Editing a nanobody against a bacterial carrier domain-containing protein

The target is a bacterial carrier domain-containing protein: MVRMEQIKEQLVFFLQNEIFDSSIRIDPDTDLFETGFDSFSLVKLLVFIEKKYNLRIPEEKLTEDTLRDVNRISELIYAFQKD

The starting nanobody, numbered sequentially along its chain: QVQLVESGGGLVQPGGSLRLSCAASGITSRYQSKGWYRQAPGKQRELVARSLGGHLLSYADSVKGRFTISRDNDKSTVYLQMNSLKPEDTAVYYCNIVSLELEEGPVVESWGQGTQVTVSS

Modelled complex:
């Protein structure tokens, strides 16, 4: 089971290195939808999560609130790991 | 390959309604962003409405409260219900889908050929 802090670090690393260029800093509190997070980035992120954590997020859990920032995404991932 | 077929465009008077449809085939991935963009003459293409998974919805400010994106139960068709149409809504409307091409393939973007919507008295 991956700890919450590790999940946050892994997501920040992915976003910073695979999605955003070095001119945009990503912290766990950064509102992703305010950064101009496009459909490509969003789909890439969801695929990364599924592969990295071997889980599938139900469509009804994919909302602006649940995907707003790394903190929210990490909570979602952690909850599915416990189940 | 991915095939997108748009329909529902036409000529309508201000205040009228149209429903655009986009039938998609050849897409098998589980995470898909489906949407509508529009381009008026002399302007850049702009996002109108977008849906990922049916619950993550985005709308342009200019269409909020008037336009609604939705999909059918088998998720192969995405709709744009356009109410209270204005002359400013006149544009070519394009269906757009972002998804995985294959199970482990790249994320790809697909576009329809466009359907004309004209709002004029």
């Amino acid at each position: 089971m991956v700890r919450m802090e590790q999940i946050k670090e892994q997501l920040v690393f992915f976003l910073q290195n695979e999605i955003f260029d070095s001119s945009i800093r990503i912290d766990p509190d950064t509102d992703l939808f305010e950064t101009g997070f496009d459909s490509f980035s969003l789909v890439k992120l969801l695929v990364f999560i599924e592969k990295k954590y071997n889980l599938r997020i139900p469509e009804e859990k994919l909302t602006e609130d649940t995907l707003r920032d790394v903190n929210r995404i990490s909570e979602l991932i952690y909850a599915f790991q416990k189940d | 390959q991915v095939q997108l077929v748009e329909s529902g465009g036409g000529l309508v008077q201000p205040g009228g309604s149209l429903r655009l449809s986009c039938a998609a085939s050849g897409i098998t991935s589980r995470y898909q962003s489906k949407g509508w963009y529009r381009q008026a003459p002399g302007k850049q293409r702009e996002l109108v409405a977008r849906s990922l998974g049916g619950h993550l919805l985005s709308y342009a400010d200019s269409v909020k409260g008037r336009f609604t994106i939705s999909r059918d139960n088998d998720k192969s068709t995405v709709y744009l219900q356009m109410n209270s149409l204005k002359p400013e809504d006149t544009a070519v409307y394009y269906c757009n889908i972002v998804s995985l091409e294959l199970e482990e393939g790249p994320v790809v973007e697909s576009w329809g050929q466009g359907t004309q919507v004209t709002v004029s008295s």

All structures and outcomes here are computational predictions, and none comes from an experiment.

1. What happens if the binder takes three edits at once: tyrosine 31 to arginine, serine 33 to asparagine and glycine 53 to histidine? Prediction: The set is computed to be strongly unfavorable. In the parent sequence, the best design so far, Tyr31 rests against target Leu46, Glu50 and Leu62 and hydrogen-bonds to the Ile57 backbone, while binder Ser33 bonds to target Ser39. The edited binder cannot be placed reliably, so its contacts offer no explanation.

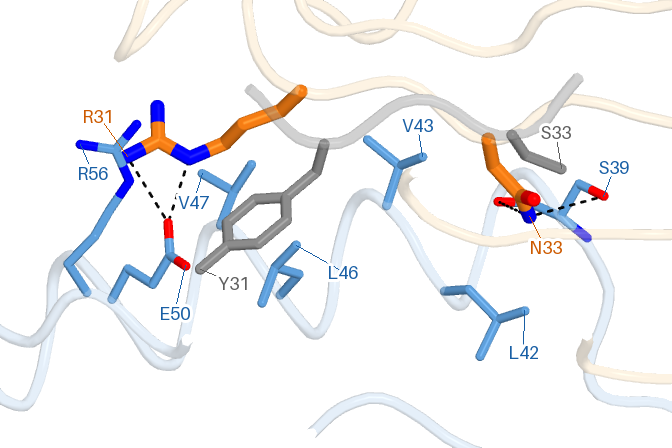
Tyrosine 31 to arginine and serine 33 to asparagine, with old side chains gray, new ones orange, and target residues including Ser39, Leu46 and Glu50 blue. These views use one predicted model apiece and draw its polar contacts as dashes; the discussion ignores those that don't recur across predictions.

2. How does arginine 30 to tyrosine fare in CDR1? Prediction: This edit is computed to be strongly favorable and enters the parent sequence. Arg30 forms a salt bridge with target Glu50 but also lies against the positively charged target Arg56. Tyr30 keeps the Arg56 contact and adds a hydrogen bond to the target's Ile57 backbone. That bond and the relief of charge repulsion probably outweigh the lost salt bridge.

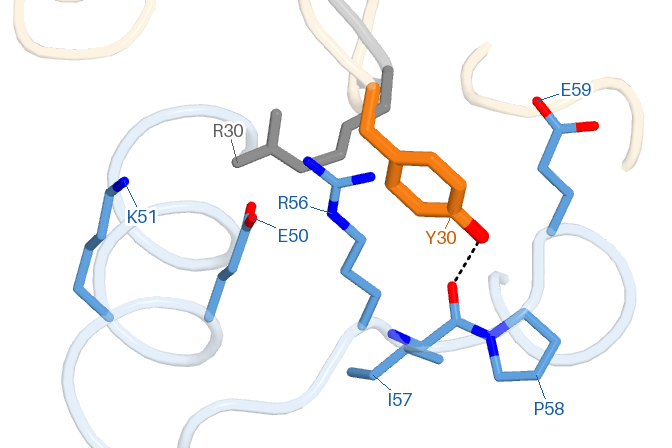
Arginine 30 to tyrosine, with target Glu50, Arg56 and Ile57.

3. What about leucine 56 to proline in CDR2? Prediction: Proline is computed to be unfavorable. Leu56 touches target Phe33, Thr63 and Glu64, and its backbone hydrogen-bonds to that of target Leu62. Proline, with a compact ring and no amide hydrogen, makes no lasting contact. Binder Leu57 picks up Phe33 and Thr63, apparently without making up the difference.

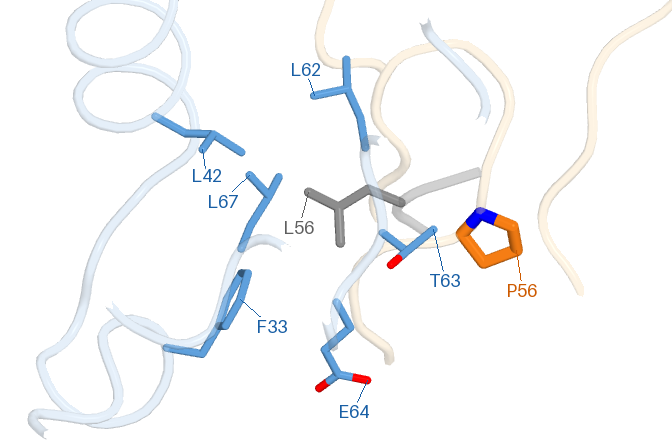
Leucine 56 to proline, with target Phe33, Leu62, Thr63 and Glu64.

4. In CDR3, what follows from valine 107 to tyrosine? Prediction: The change is computed to be unfavorable. Val107 sits against target Phe40, Val43 and Lys44, whereas tyrosine misses Val43. Binder Ser33 and Val98 also lose their contacts with target Ser39, suggesting that the larger ring shifts how the binder meets this helix.

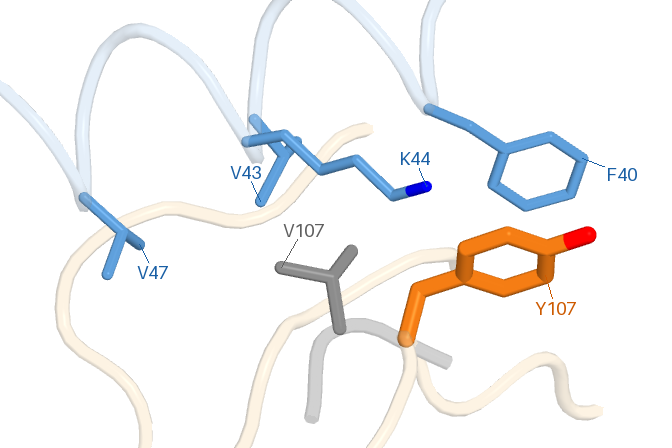
Valine 107 to tyrosine, with target Phe40, Val43 and Lys44.

5. What if we combine tyrosine 30 to aspartate, leucine 52 to phenylalanine and glycine 53 to serine? Prediction: Together they are computed to be unfavorable. Asp30 trades the bond to target Ile57 for a salt bridge with Arg56. Phe52 keeps leucine's contacts with target Leu42, Leu46 and Leu62, and Ser53 bonds to the Leu62 backbone. However, binder Tyr31 loses its packing there and binder Leu56 its backbone bond. These losses may matter, but no single edit can be blamed.

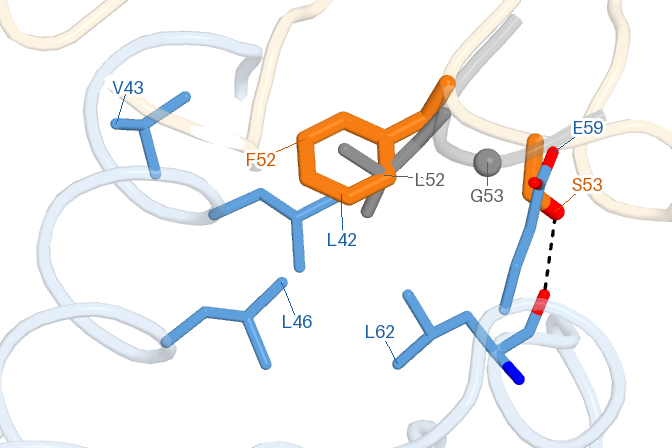
Leucine 52 to phenylalanine and glycine 53 to serine, with target Leu42, Leu46, Glu59 and Leu62.

6. How do tyrosine 30 to methionine and leucine 56 to glutamate do as a pair? Prediction: The pair is computed to be highly unfavorable. No dependable arrangement of the complex emerges, so the new contacts are unknown. Removing the tyrosine that bonds to target Ile57 could be costly, as could putting a charge where leucine meets target Phe33.

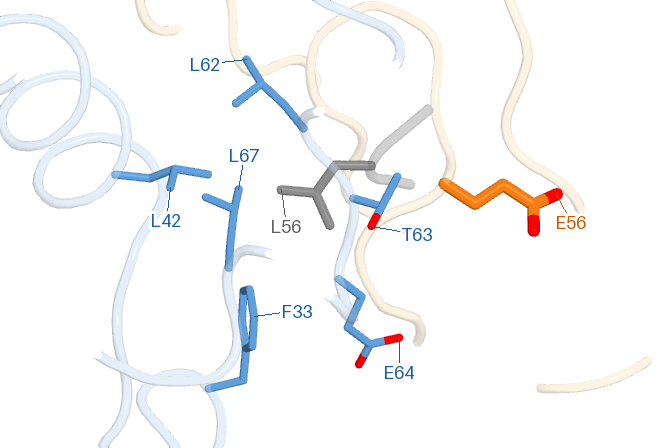
Leucine 56 to glutamate, with target Phe33, Thr63 and Glu64.

7. What would you expect from serine 33 to valine with glycine 54 to serine? Prediction: This combination is computed to be favorable, and both edits join the parent sequence. Val33 in CDR1 replaces a hydrogen bond to target Ser39 with packing against Ser39, Leu42 and Val43, a largely nonpolar patch that plausibly suits valine. In CDR2, Ser54 bonds through its backbone to target Glu59, where glycine has no stable contact. Either edit could supply the gain.

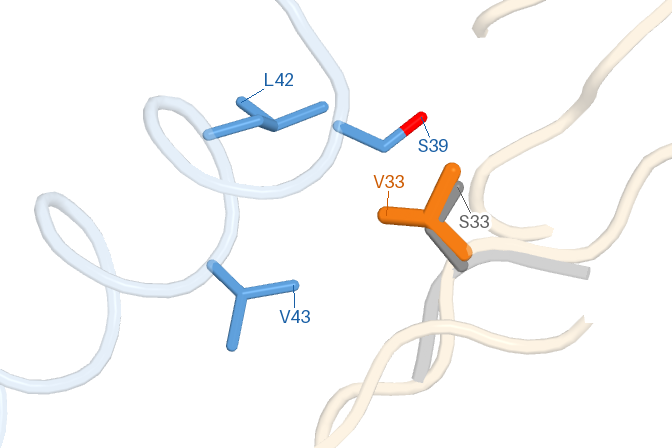
Serine 33 to valine, with target Ser39, Leu42 and Val43.

8. What does histidine 55 to alanine do in CDR2? Prediction: Alanine here is computed to be unfavorable. His55 leans on target Glu60, while Ala55 only grazes target Glu59, Leu62 and Thr63. A methyl group seems too short to replace the ring's packing.

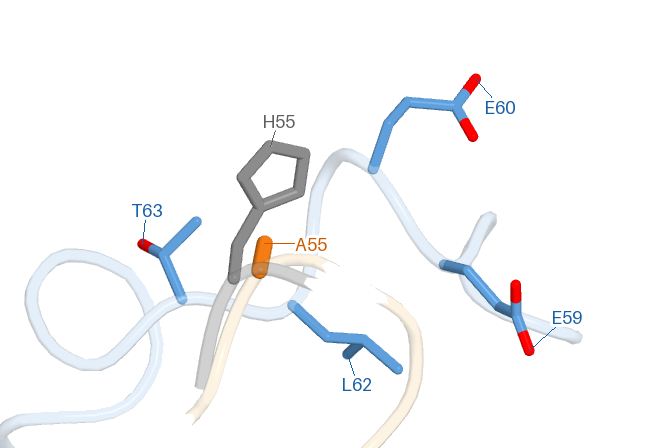
Histidine 55 to alanine, with target Glu59, Glu60, Leu62 and Thr63.

9. Where do tyrosine 30 to aspartate, leucine 100 to methionine and valine 107 to isoleucine lead? Prediction: Their joint effect is computed to be unfavorable. In CDR3, Met100 adds target Val43 and Lys44 to leucine's Val47 contact, and Ile107 keeps valine's partners. Asp30 again pairs with target Arg56, but neither it nor binder Tyr31 now bonds to the target's Ile57 backbone. Tyr31 also leaves target Leu62 for Val47 and Glu50. This CDR1 rearrangement is a possible cause, though the edits are not separated.

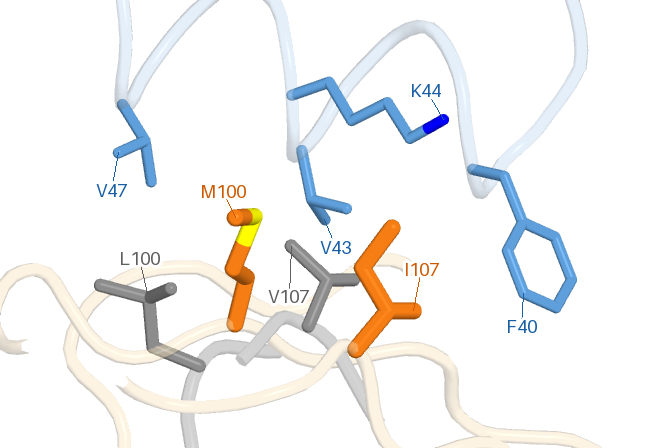
Valine 107 to isoleucine and leucine 100 to methionine, with target Phe40, Val43, Lys44 and Val47.

10. What comes of tyrosine 31 to isoleucine, leucine 52 to tryptophan and valine 108 to tyrosine? Prediction: The trio is computed to be strongly unfavorable. In the parent sequence, Tyr31 and Leu52 between them cover target Leu42, Leu46 and Leu62, while Val108 in CDR3 just brushes target Phe40. The edited complex is too uncertain to show what replaces those contacts.

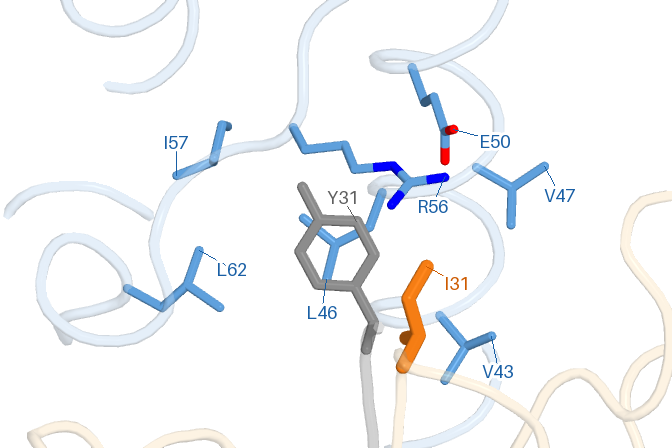
Tyrosine 31 to isoleucine, with target Leu46, Ile57 and Leu62.

11. And leucine 52 to tryptophan on its own? Prediction: Alone, it is computed to be strongly unfavorable. Leu52 contacts target Leu42 and Leu62; tryptophan keeps Leu42 but leaves Leu62 for Phe33, Phe37 and Asp38. Binder Tyr30 and Arg50 lose their bonds to the target backbone, and binder Tyr31 loses target Leu62. The bulky indole appears to unsettle its neighbors despite reaching more of the target.

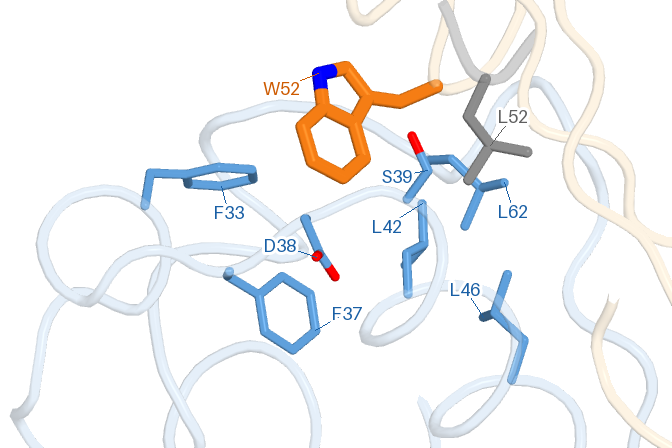
Leucine 52 to tryptophan, with target Phe33, Phe37, Leu42 and Leu62.

12. How about tyrosine 30 to phenylalanine, leucine 52 to isoleucine and glycine 53 to tyrosine? Prediction: By a wide margin, the set is computed to be unfavorable. Phe30 stays against target Arg56 but lacks the hydroxyl, and both it and binder Tyr31 are left without bonds to target Ile57. Tyr53 meets target Glu59, which glycine hardly reaches, and Leu62, from which binder Ile52 and Tyr31 withdraw. Lost bonds and crowding may both contribute.

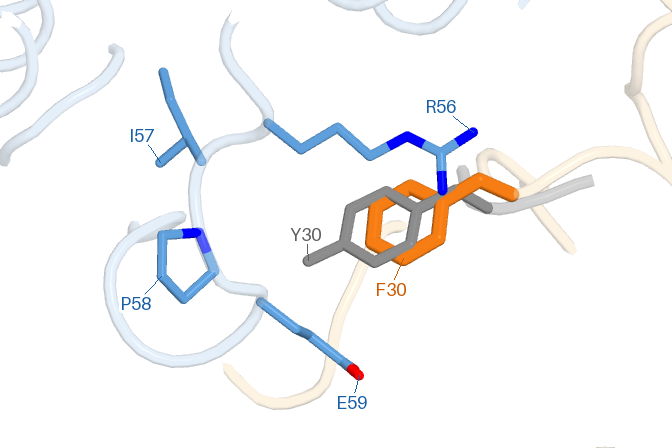
Tyrosine 30 to phenylalanine, with target Arg56 and Ile57.

13. What results from valine 33 to serine with glycine 53 to glutamate? Prediction: These edits are computed to be highly unfavorable as a pair. Ser33 regains its bond to target Ser39 but gives up valine's packing on the helix. Glu53 brings a negative charge close to target Glu59, and binder Tyr30 loses its bond to target Ile57. Repulsion probably compounds the lost packing.

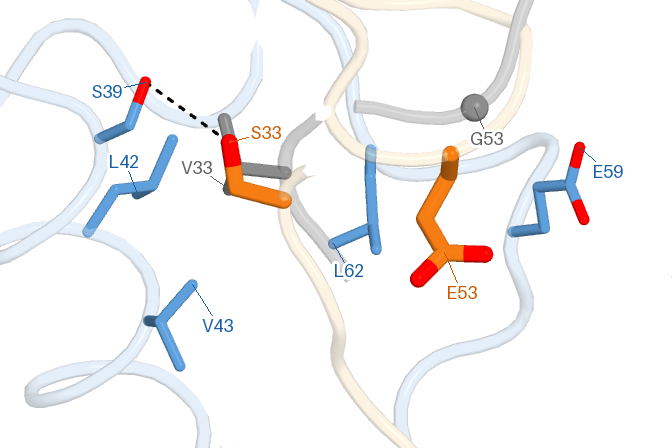
Valine 33 to serine and glycine 53 to glutamate, with target Ser39, Val43 and Glu59.

14. How does the design respond to arginine 50 to lysine and glutamate 103 to glycine? Prediction: The result is computed to be unfavorable. In CDR2, Lys50 keeps arginine's hydrogen bond to target Ser39 but loses the Phe37 backbone bond and the Asp38 contact. Position 103 in CDR3 has no persistent partner either way. Binder Val33 and Val98 both lose target Val43, so looser packing on the helix may be responsible.

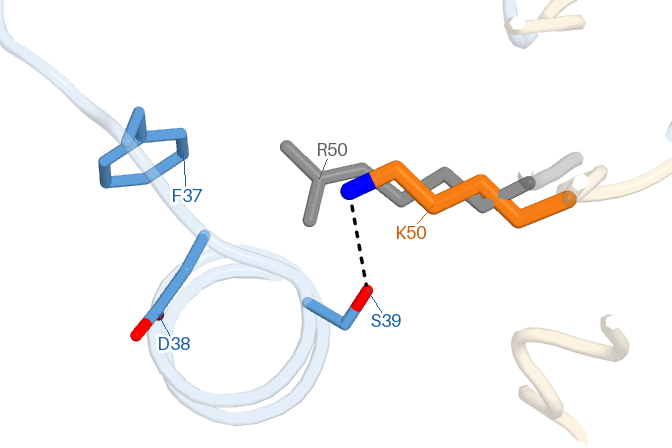
Arginine 50 to lysine, with target Phe37, Asp38 and Ser39.

15. What happens with arginine 50 to methionine, glycine 53 to serine and serine 99 to phenylalanine? Prediction: The combination is computed to be favorable, and the parent sequence takes all three. Met50 gives up arginine's bonds to target Phe37 and Ser39, and position 99 in CDR3 only skims target Val43 before and after. Ser53 gains packing and a hydrogen bond to the backbone at target Leu62, while binder Leu52 shifts from target Leu42 to Leu46 and the backbone of binder Glu103 bonds to target Lys51. Ser53 may help, but it also appears in the unfavorable trial 5, so the credit stays with the set.

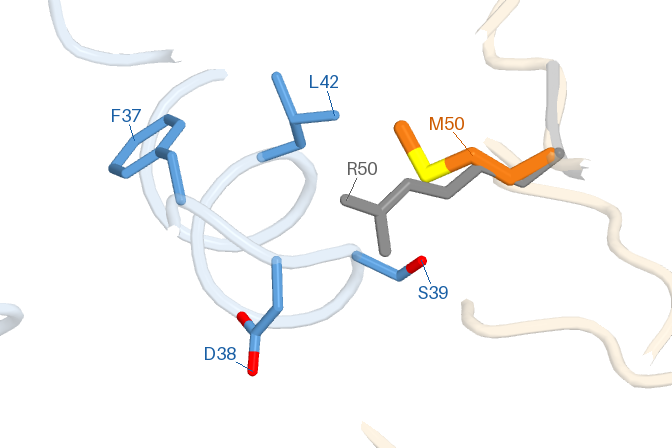
Arginine 50 to methionine, with target Phe37, Asp38, Ser39 and Leu42.

16. What is the effect of leucine 56 to phenylalanine? Prediction: It is computed to be roughly neutral, and the parent sequence keeps leucine. Phe56 retains the contacts with target Phe33, Leu62, Thr63 and Glu64 and adds Leu42 and Leu67, while binder His55 loses target Thr63. The site seems to accept a larger nonpolar group without rewarding it.

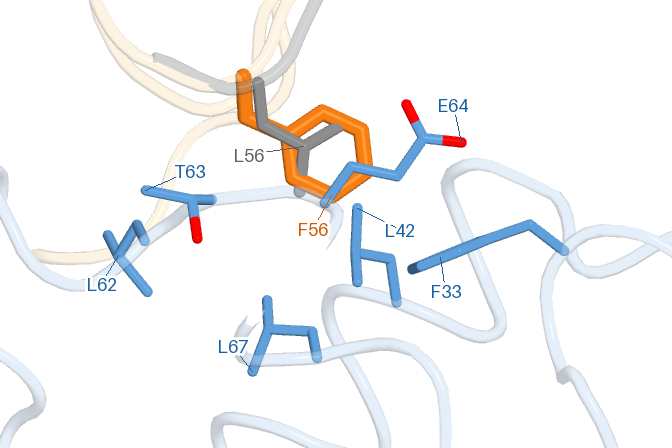
Leucine 56 to phenylalanine, with target Phe33, Leu42, Leu62 and Leu67.

The best design comes from trial 15 and is computed to be strongly favorable relative to the start. It carries Tyr30, Val33, Met50, Ser53, Ser54 and Phe99: QVQLVESGGGLVQPGGSLRLSCAASGITSYYQVKGWYRQAPGKQRELVAMSLSSHLLSYADSVKGRFTISRDNDKSTVYLQMNSLKPEDTAVYYCNIVFLELEEGPVVESWGQGTQVTVSS

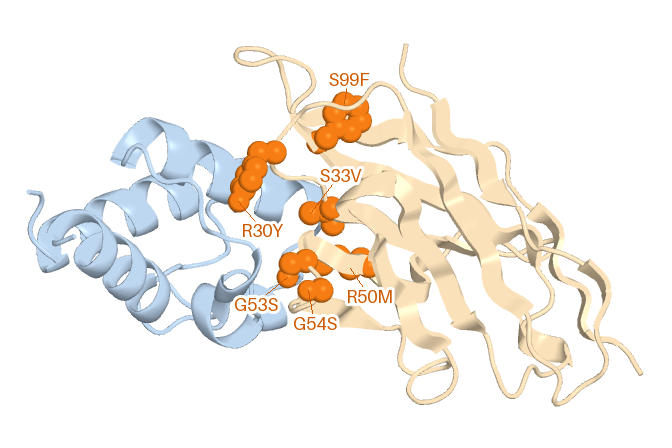
The final complex, with the target pale blue, the binder pale orange and side chains that differ from the start as orange spheres.

So what does this target want from a binder? The predictions favor tyrosines at binder positions 30 and 31, both bonding to the target's Ile57 backbone, with Tyr30 the only gain traced to a single edit. They favor moderately sized nonpolar side chains along the target helix from Ser39 to Val47, supplied by binder Val33, Leu52, Val98, Leu100 and Val107. Against target Glu59 to Glu64, they favor small polar serines at binder positions 53 and 54, each tested only alongside other edits, then histidine at 55 and leucine or phenylalanine at 56.

In the binder, the predictions argue against arginine at 30, tryptophan at 52, alanine at 55, proline at 56 and tyrosine at 107. Combined edits also cast doubt on acidic residues at 30, 53 and 56 and on large rings at 53. Throughout, reaching more of the target seems to matter less than keeping the bonds to its Ile57 backbone and the packing around its Val43 and Leu62.